# Side chains at a minibinder interface

The target is an anti-sigma factor antagonist from Leptolyngbyaceae.

Target sequence: MVFLEESKSVLIQPQGLLDSQGGASLQQQISAIEHQRYPLWILDLSQVEFIDSAGLFALVSGLNTASRNQCRLVVCNLPPAVQIIFEITQLDQAFEIFESQADVAAAYQRTPMLLHSVRQAA

Starting binder sequence: SDDDEELLEEARELLKLFQEGKKELRELVEENEDEDDEKLYLKGLKIVRKFKKKFIKKVGHEKGIKFAILLMKFLIDFLAEAIRKRNQ

Co-folded model of the target and the binder:
Amino acid sequence: MVFLEESKSVLIQPQGLLDSQGGASLQQQISAIEHQRYPLWILDLSQVEFIDSAGLFALVSGLNTASRNQCRLVVCNLPPAVQIIFEITQLDQAFEIFESQADVAAAYQRTPMLLHSVRQAA
Amino acid sequence: SDDDEELLEEARELLKLFQEGKKELRELVEENEDEDDEKLYLKGLKIVRKFKKKFIKKVGHEKGIKFAILLMKFLIDFLAEAIRKRNQ
């Protein structure tokens, strides 16, 4: 089997509520890619409208999962409310944060592959 | 020990601040019935950020910092619940 090496990163873009259900969905998306050896996981938060403690747990769980697999998890495009939550909870000290996907690409020189397996056509 | 007594006093002070935070968030939500959910959420998060500064001023130990962060997460949850309940 020939593997194409155009991108060694994956893009995950949660939408709406990062609560109990949204957090579980995020954890499922991470589980789907965990063993596929993407060295860079990009979490774009631009579409997140709300986060509670369950959502925060899911974010930290994702960071730990990436670490266990020797992968880097970075976040970008934090909306104002999410920025405040990261500051409040000191997650801004735990995560590598970028303004945009372009800034991530510039820092890591990679083109992310959008994760499609968890965004099913419902 | 002296460390245990200091941790208990820090915890007591942090719990007092936590109750003050809950009161202020409750009043925000009650006084702004016509405010859009997203705008109210942002306003409430700014209040929680104000309380972070107060929490940090009261802590002198690493365990106190962890407890303060836990209480701030509870304030975020309290805000979210208060907004959700007003729509029921």

All structures here are predictions, and each binding outcome is computed from them rather than measured.

## The polar contacts and the surrounding helices

The first variant, R49P/D77Q, has an unfavorable predicted effect on binding. In the starting binder, R49 on helix 2 lies against target I84, E87 and I88 and forms a salt bridge with E87, while D77 on helix 3 hydrogen-bonds to the side chain and backbone of target S53. The variant cannot be placed reliably on the target. Proline removes the charge and tends to disrupt helices, and glutamine changes the reach of the hydrogen-bonding group, so either could be responsible. The starting design remains the parent sequence, on which the next variant is built.

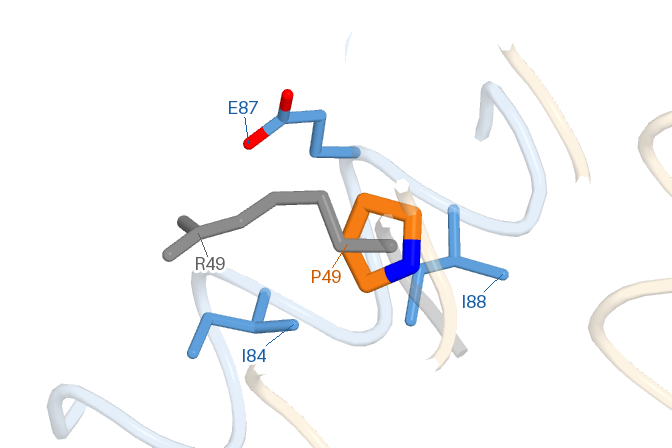
R49P laid onto the parent's pose, with the old side chain in gray, the new one in orange and target I84, E87 and I88 in blue. The close-ups each come from a single predicted structure, whose polar contacts are dashed; only those that persist from model to model count as bonds in the text.

With I56M in place, the binder is expected to outperform the parent sequence. Neither isoleucine nor methionine at this helix 2 position keeps a consistent contact with the target, so the contacts do not explain the gain. I56M is carried forward.

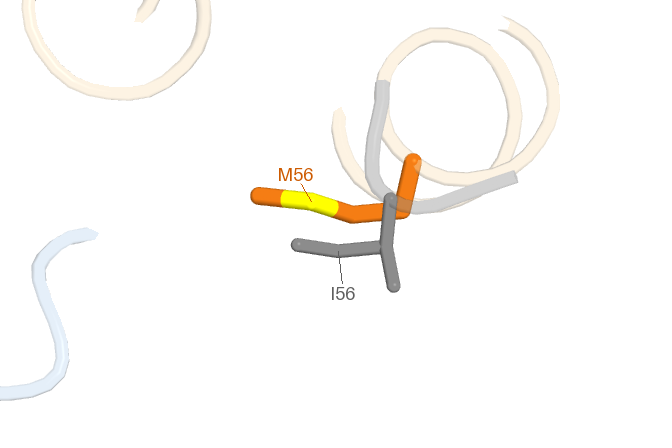
I56M, with no target residue near enough to be drawn.

In our computational screen, K46Q/L70I is predicted to leave binding about the same. Binder position 46 only grazes target I84 as either lysine or glutamine, and position 70 has no lasting contact before or after. Binder D77 settles against target S53, without evident benefit. Neither mutation is kept.

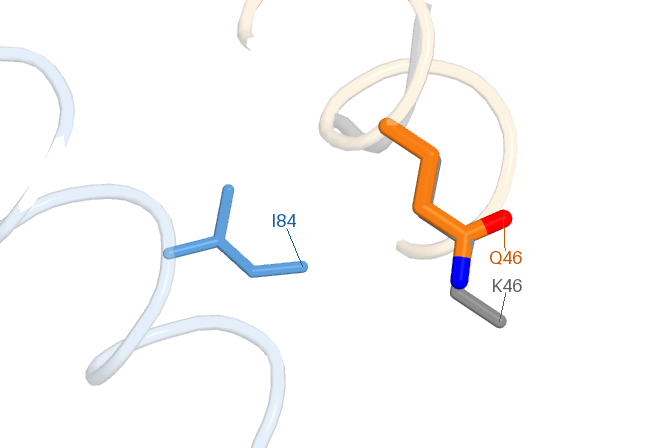
K46Q beside target I84.

## Helix 2 and the target's hydrophobic patch

For L45I/F55M, the predicted effect on binding is favorable. Isoleucine at binder position 45 covers the same nonpolar patch as leucine, formed by target A81, I84 and I85, and position 55 makes no steady contact in either form. Elsewhere, binder D77 gains packing against target S53 and binder I83 meets target F50, while binder R49 loses its salt bridge to target E87. A small adjustment of the whole interface may underlie the gain, but neither mutation can be credited alone. Both enter the parent sequence.

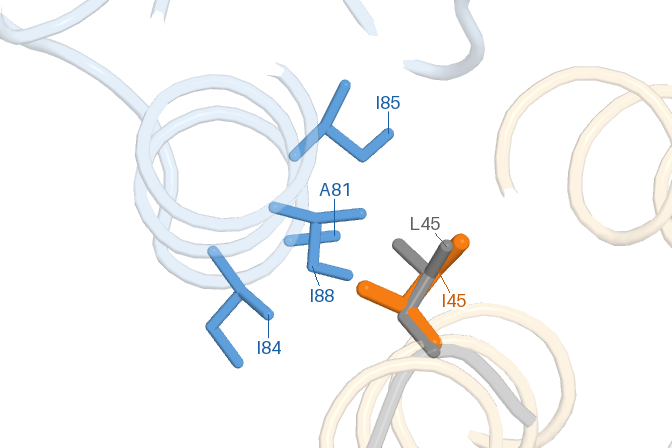
L45I among target A81, I84, I85 and I88.

If I45L/K52Y is introduced, the parent sequence is predicted to be outperformed by a wide margin. Binder position 45 returns to leucine and still touches target A81, I84 and I85. Binder K52 rests only against target I88 in the parent, whereas Y52 lies against both E87 and I88 and hydrogen-bonds to target Q90. Binder R49 regains its packing and salt bridge with target E87, binder I76 reaches target I88, and binder K73 loses its packing against target T89.

Tyrosine plausibly suits this spot because its ring can cover nonpolar surface while its hydroxyl reaches a polar neighbor. The restored leucine may contribute as well, and both mutations are carried forward.

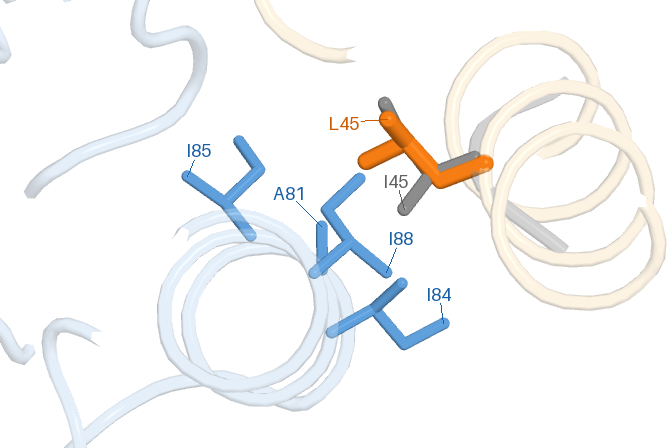
I45L among target A81, I84, I85 and I88.

## The region around target S53 and the flank of helix 2

Our screen predicts that K46N/D77L greatly weakens binding. In the parent sequence, binder K46 only brushes target I84, but binder D77 sits against target S53 and hydrogen-bonds to its side chain and backbone. D77 also lies near the like charge of target D52. Leucine would remove that repulsion, but its side chain cannot form hydrogen bonds, and the variant has no dependable binding mode. Losing those bonds is a likely cause, although K46N may share the blame. The parent is retained.

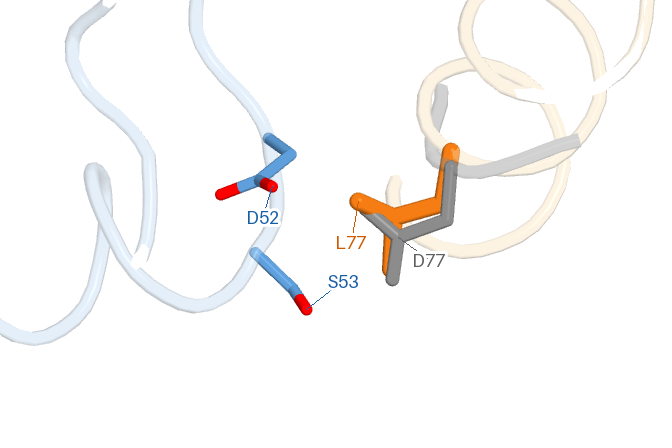
D77L laid onto the parent's pose, near target D52 and S53.

The computed effect of K53S/D77N on binding is strongly unfavorable. Binder K53 makes only glancing contact with target E87, and asparagine is close to aspartate in size and shape, yet no convincing complex emerges. Asparagine replaces a hydrogen-bond-accepting oxygen with a donor group and removes the charge, which may spoil the fit to target S53. Serine could also make helix 2 less stable. Both mutations are dropped.

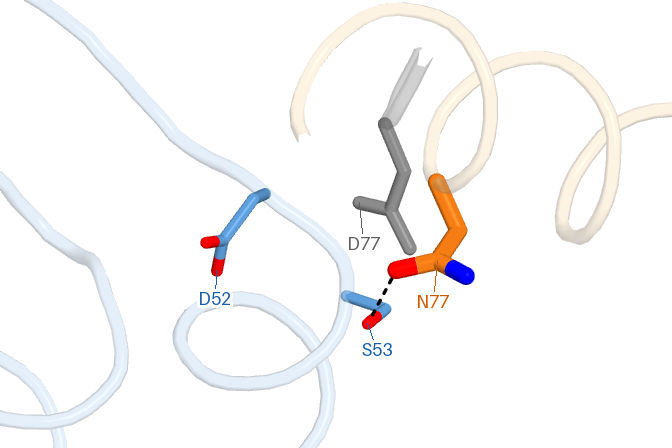
D77N near target D52 and S53.

If K46I/K53D goes ahead, the parent sequence is expected to remain by far the better binder. The two binder lysines only skim target I84 and E87, respectively, so their contacts say little about why the variant finds no reliable placement. One possibility is that aspartate at position 53 repels target E87; another is that losing both positive charges upsets helix 2. The pair is not kept.

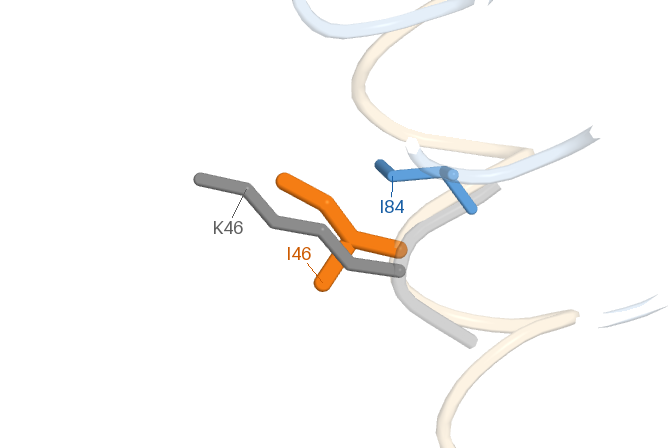
K46I beside target I84.

## The packing face of helices 2 and 3

In the screen, I69V is predicted to leave binding essentially unchanged. Binder I69, on helix 3, rests against target T89 and Q90, and valine keeps those contacts. Both side chains are nonpolar and branch near the backbone, so the extra carbon of isoleucine appears dispensable. With no gain from the change, the parent sequence keeps I69.

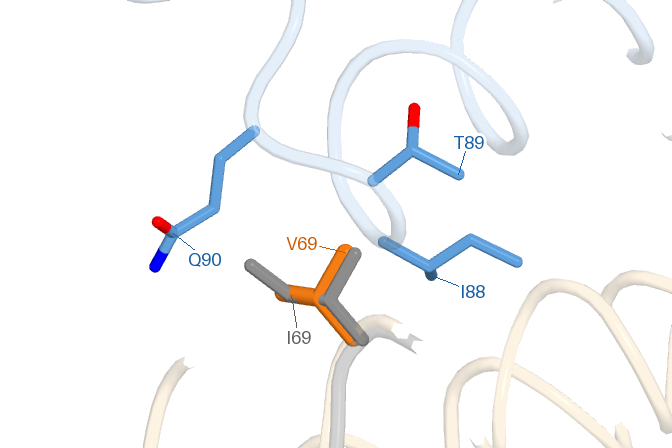
I69V next to target I88, T89 and Q90.

L45F/I69T has a predicted effect that is highly unfavorable for binding. In the parent, binder L45 fits against target A81, I84 and I85, and binder I69 against target T89 and Q90; the variant's position on the target is uncertain. A rigid phenyl ring may be too bulky for the leucine's place. Threonine resembles the tolerated valine in shape but brings a hydroxyl into a packing site. Either could do harm, and neither is adopted.

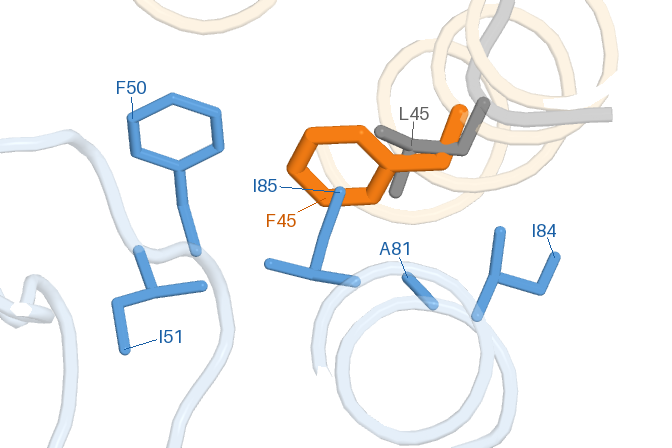
L45F with target F50, I51, A81, I84 and I85.

Should Y41M/I76Y be made, the parent sequence is predicted to bind much better than the variant. Binder Y41 lies against target F50 and A81 and hydrogen-bonds to the backbone of target I51, while binder I76 meets target I85 and I88. Methionine offers neither the ring nor the hydroxyl, and tyrosine at position 76 may crowd a nonpolar site. No trustworthy complex is available to help separate these explanations, and the parent stands.

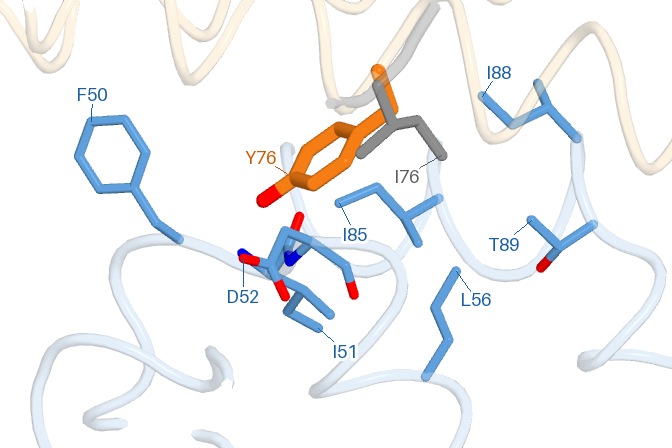
I76Y laid onto the parent's pose, with target F50, I51, D52, L56, I85, I88 and T89.

Our calculations predict that R49V sharply weakens binding. The variant has no well-defined placement, and here a single mutation is responsible. The long side chain of binder R49 runs along target I84, E87 and I88 and ends in a positive charge that pairs with E87. Valine lacks both the reach and the charge and is less suited to a helix, shortcomings it shares with the proline tried earlier. The salt bridge may not be the whole story, since L45I/F55M came out ahead while losing it. R49 stays.

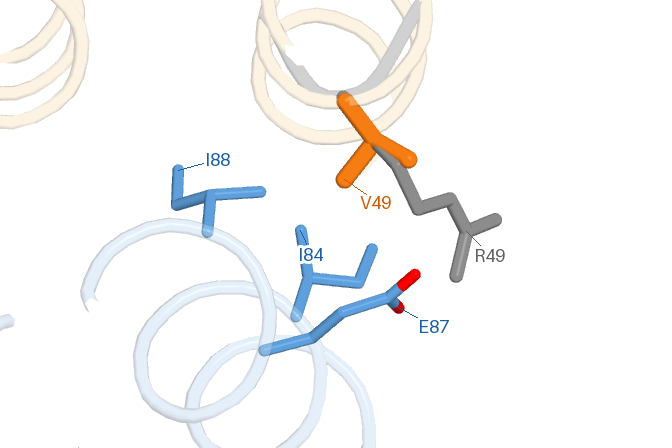
R49V laid onto the parent's pose, with target I84, E87 and I88.

For I69Y/D77M, the modelled effect on binding is very unfavorable, and the binder's placement becomes unreliable. Tyrosine is much larger than the isoleucine or valine that fits against target T89 and Q90. Methionine cannot reproduce the hydrogen bonds from binder D77 to target S53. Glutamine, leucine, asparagine and methionine at position 77 have now all appeared in poorer variants, which suggests a preference for aspartate, although each came with a second mutation. The parent sequence is unchanged.

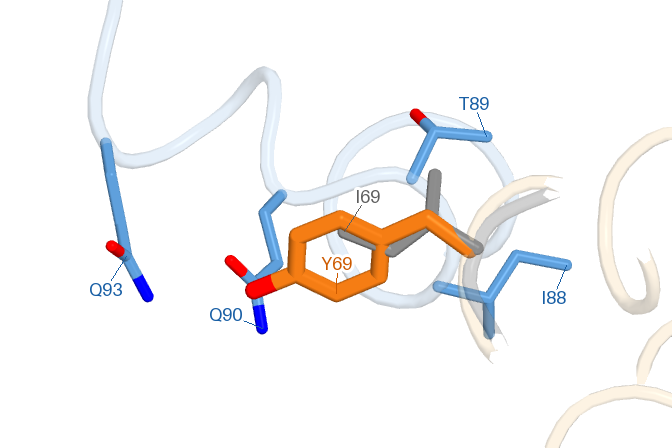
I69Y laid onto the parent's pose, with target I88, T89, Q90 and Q93.

## The start of helix 2 and the target's E49 to S53 segment

If L8E/Y41F is applied, the parent sequence is expected to be much the stronger binder. Binder position 8, on helix 1, has no persistent target contact either way. Binder F41 still meets target F50 and A81 and also reaches I85, but without the hydroxyl it loses the hydrogen bond to the backbone of target I51.

Other contacts shift too. Binder E38 meets target E49 and binder R84 forms a salt bridge with target D52, while packing is lost between binder R49 and target E87 and between binder M72 and target I88. The missing hydrogen bond is a plausible cause, though L8E could also disturb the binder's fold. Neither mutation is kept.

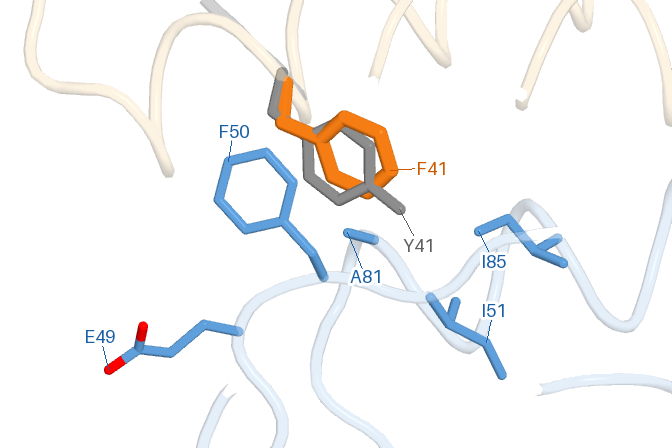
Y41F with target E49, F50, I51, A81 and I85.

In our computational screen, D37N/K46H is predicted to make little difference to binding. Binder position 37 holds no steady contact before or after. H46 rests against target I84, which the lysine only grazes, but the closer contact brings no clear advantage. Together with K46Q/L70I, this suggests that position 46 accepts some polar replacements. The parent sequence is retained.

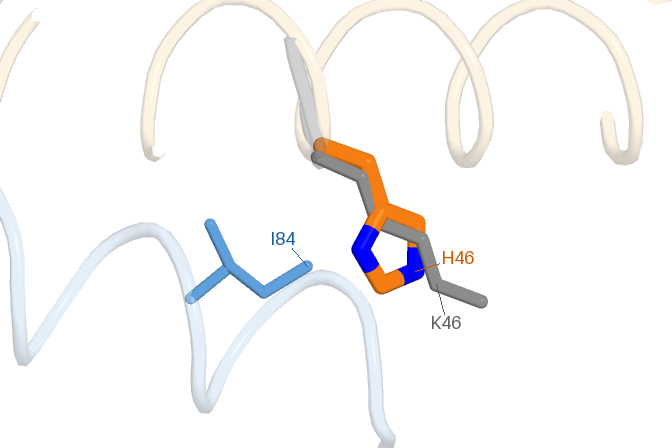
K46H beside target I84.

The predicted effect of Y41R/L45Q is strongly unfavorable for binding. In the parent, binder Y41 and L45 together cover target F50, A81, I84 and I85. The mutations would bring a charge and a polar amide onto this nonpolar surface and remove the tyrosine's hydrogen bond to target I51. Burying polar groups without partners is costly, which may be why no credible complex is found. The variant is set aside.

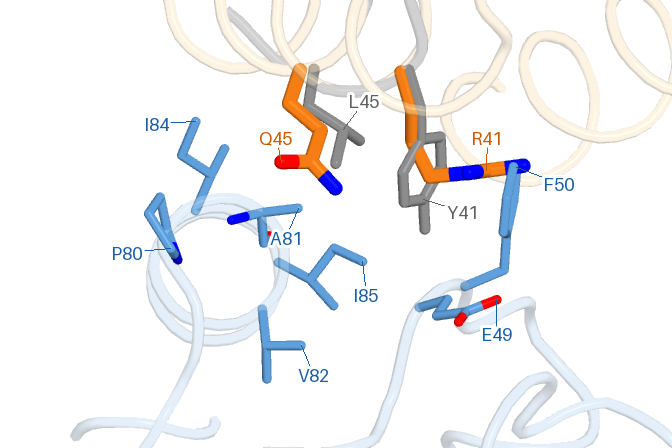
Y41R/L45Q laid onto the parent's pose, with target E49, F50, P80, A81, V82, I84 and I85.

If Y41F is made on its own, the parent sequence is predicted to be the far better binder. Unlike L8E/Y41F, this variant cannot be positioned with confidence, and it shows that L8E is not needed for a large loss. Only the hydroxyl of binder Y41 is removed, so its hydrogen bond to the backbone of target I51 is probably an important anchor. Y41 stays.

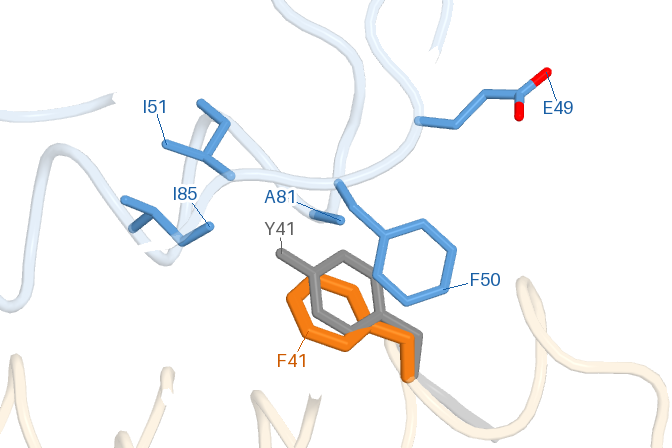
Y41F laid onto the parent's pose, with target E49, F50, I51, A81 and I85.

The screen predicts that E38Q/K73I strengthens binding. Binder E38 has no stable target contact in the parent, whereas Q38 lies against target E49, perhaps because a neutral amide approaches an acidic residue more easily. On helix 3, binder K73 only brushes target L56 and T89, while I73 sits against target S53, and a compact nonpolar side chain may be easier to bury there than lysine. The contributions cannot be separated, and both mutations are carried forward.

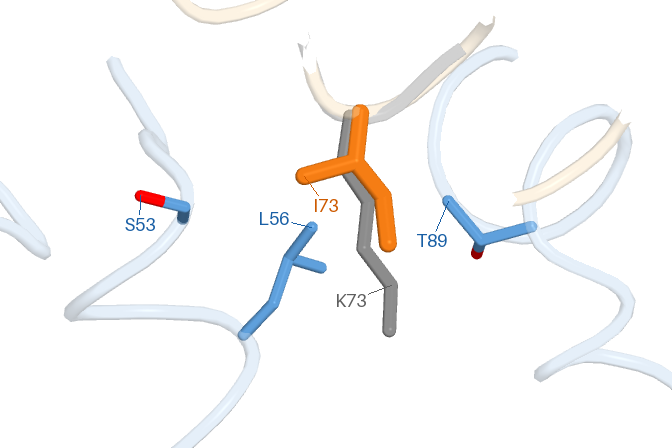
K73I with target S53, L56 and T89.

## The whole interface

The best design overall carries E38Q/K52Y/F55M/I56M/K73I, with position 45 back at its original leucine. It has a confidently modelled interface and is predicted to bind far better than the starting design.

Final binder sequence: SDDDEELLEEARELLKLFQEGKKELRELVEENEDEDDQKLYLKGLKIVRKFYKKMMKKVGHEKGIKFAILLMIFLIDFLAEAIRKRNQ

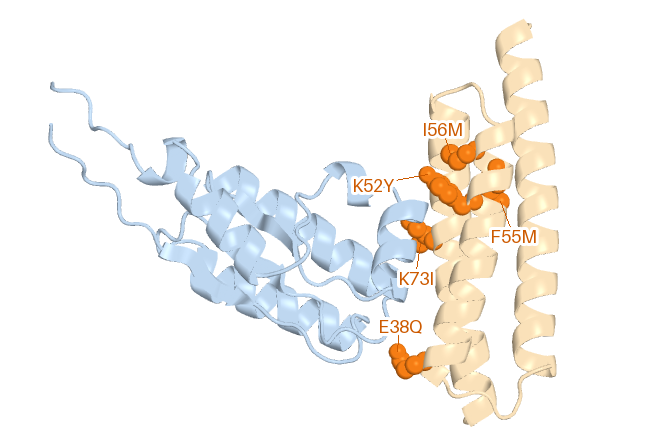
The final complex, with the target in pale blue, the binder in pale orange and the side chains that differ from the start as orange spheres.

The predictions favor a binder that covers the target's nonpolar surface at P80, A81, I84, I85 and I88 with medium-sized hydrophobic side chains, here L42, L45, V48, M72 and I76. Leucine and isoleucine both fit at binder position 45, and isoleucine or valine serves at position 69, against target T89 and Q90.

Around this center, they favor side chains that combine packing with a polar interaction: tyrosine at binder position 41 for the backbone of target I51, arginine at 49 for target E87, tyrosine at 52 for target Q90 and aspartate at 77 for target S53. Single mutations support Y41 and R49 directly, whereas the case for Y52 and D77, as for Q38 and I73, rests on paired changes. Methionine is favored at binder position 56, and possibly at 55, for reasons the contacts do not reveal.

The predictions argue most clearly against removing the hydroxyl at binder position 41 or putting a short, uncharged residue at 49. With less certainty about the individual mutations, they also disfavor replacing D77, placing aromatic rings at 45, 69 or 76, making 45 polar, and introducing an acid at 53, near target E87.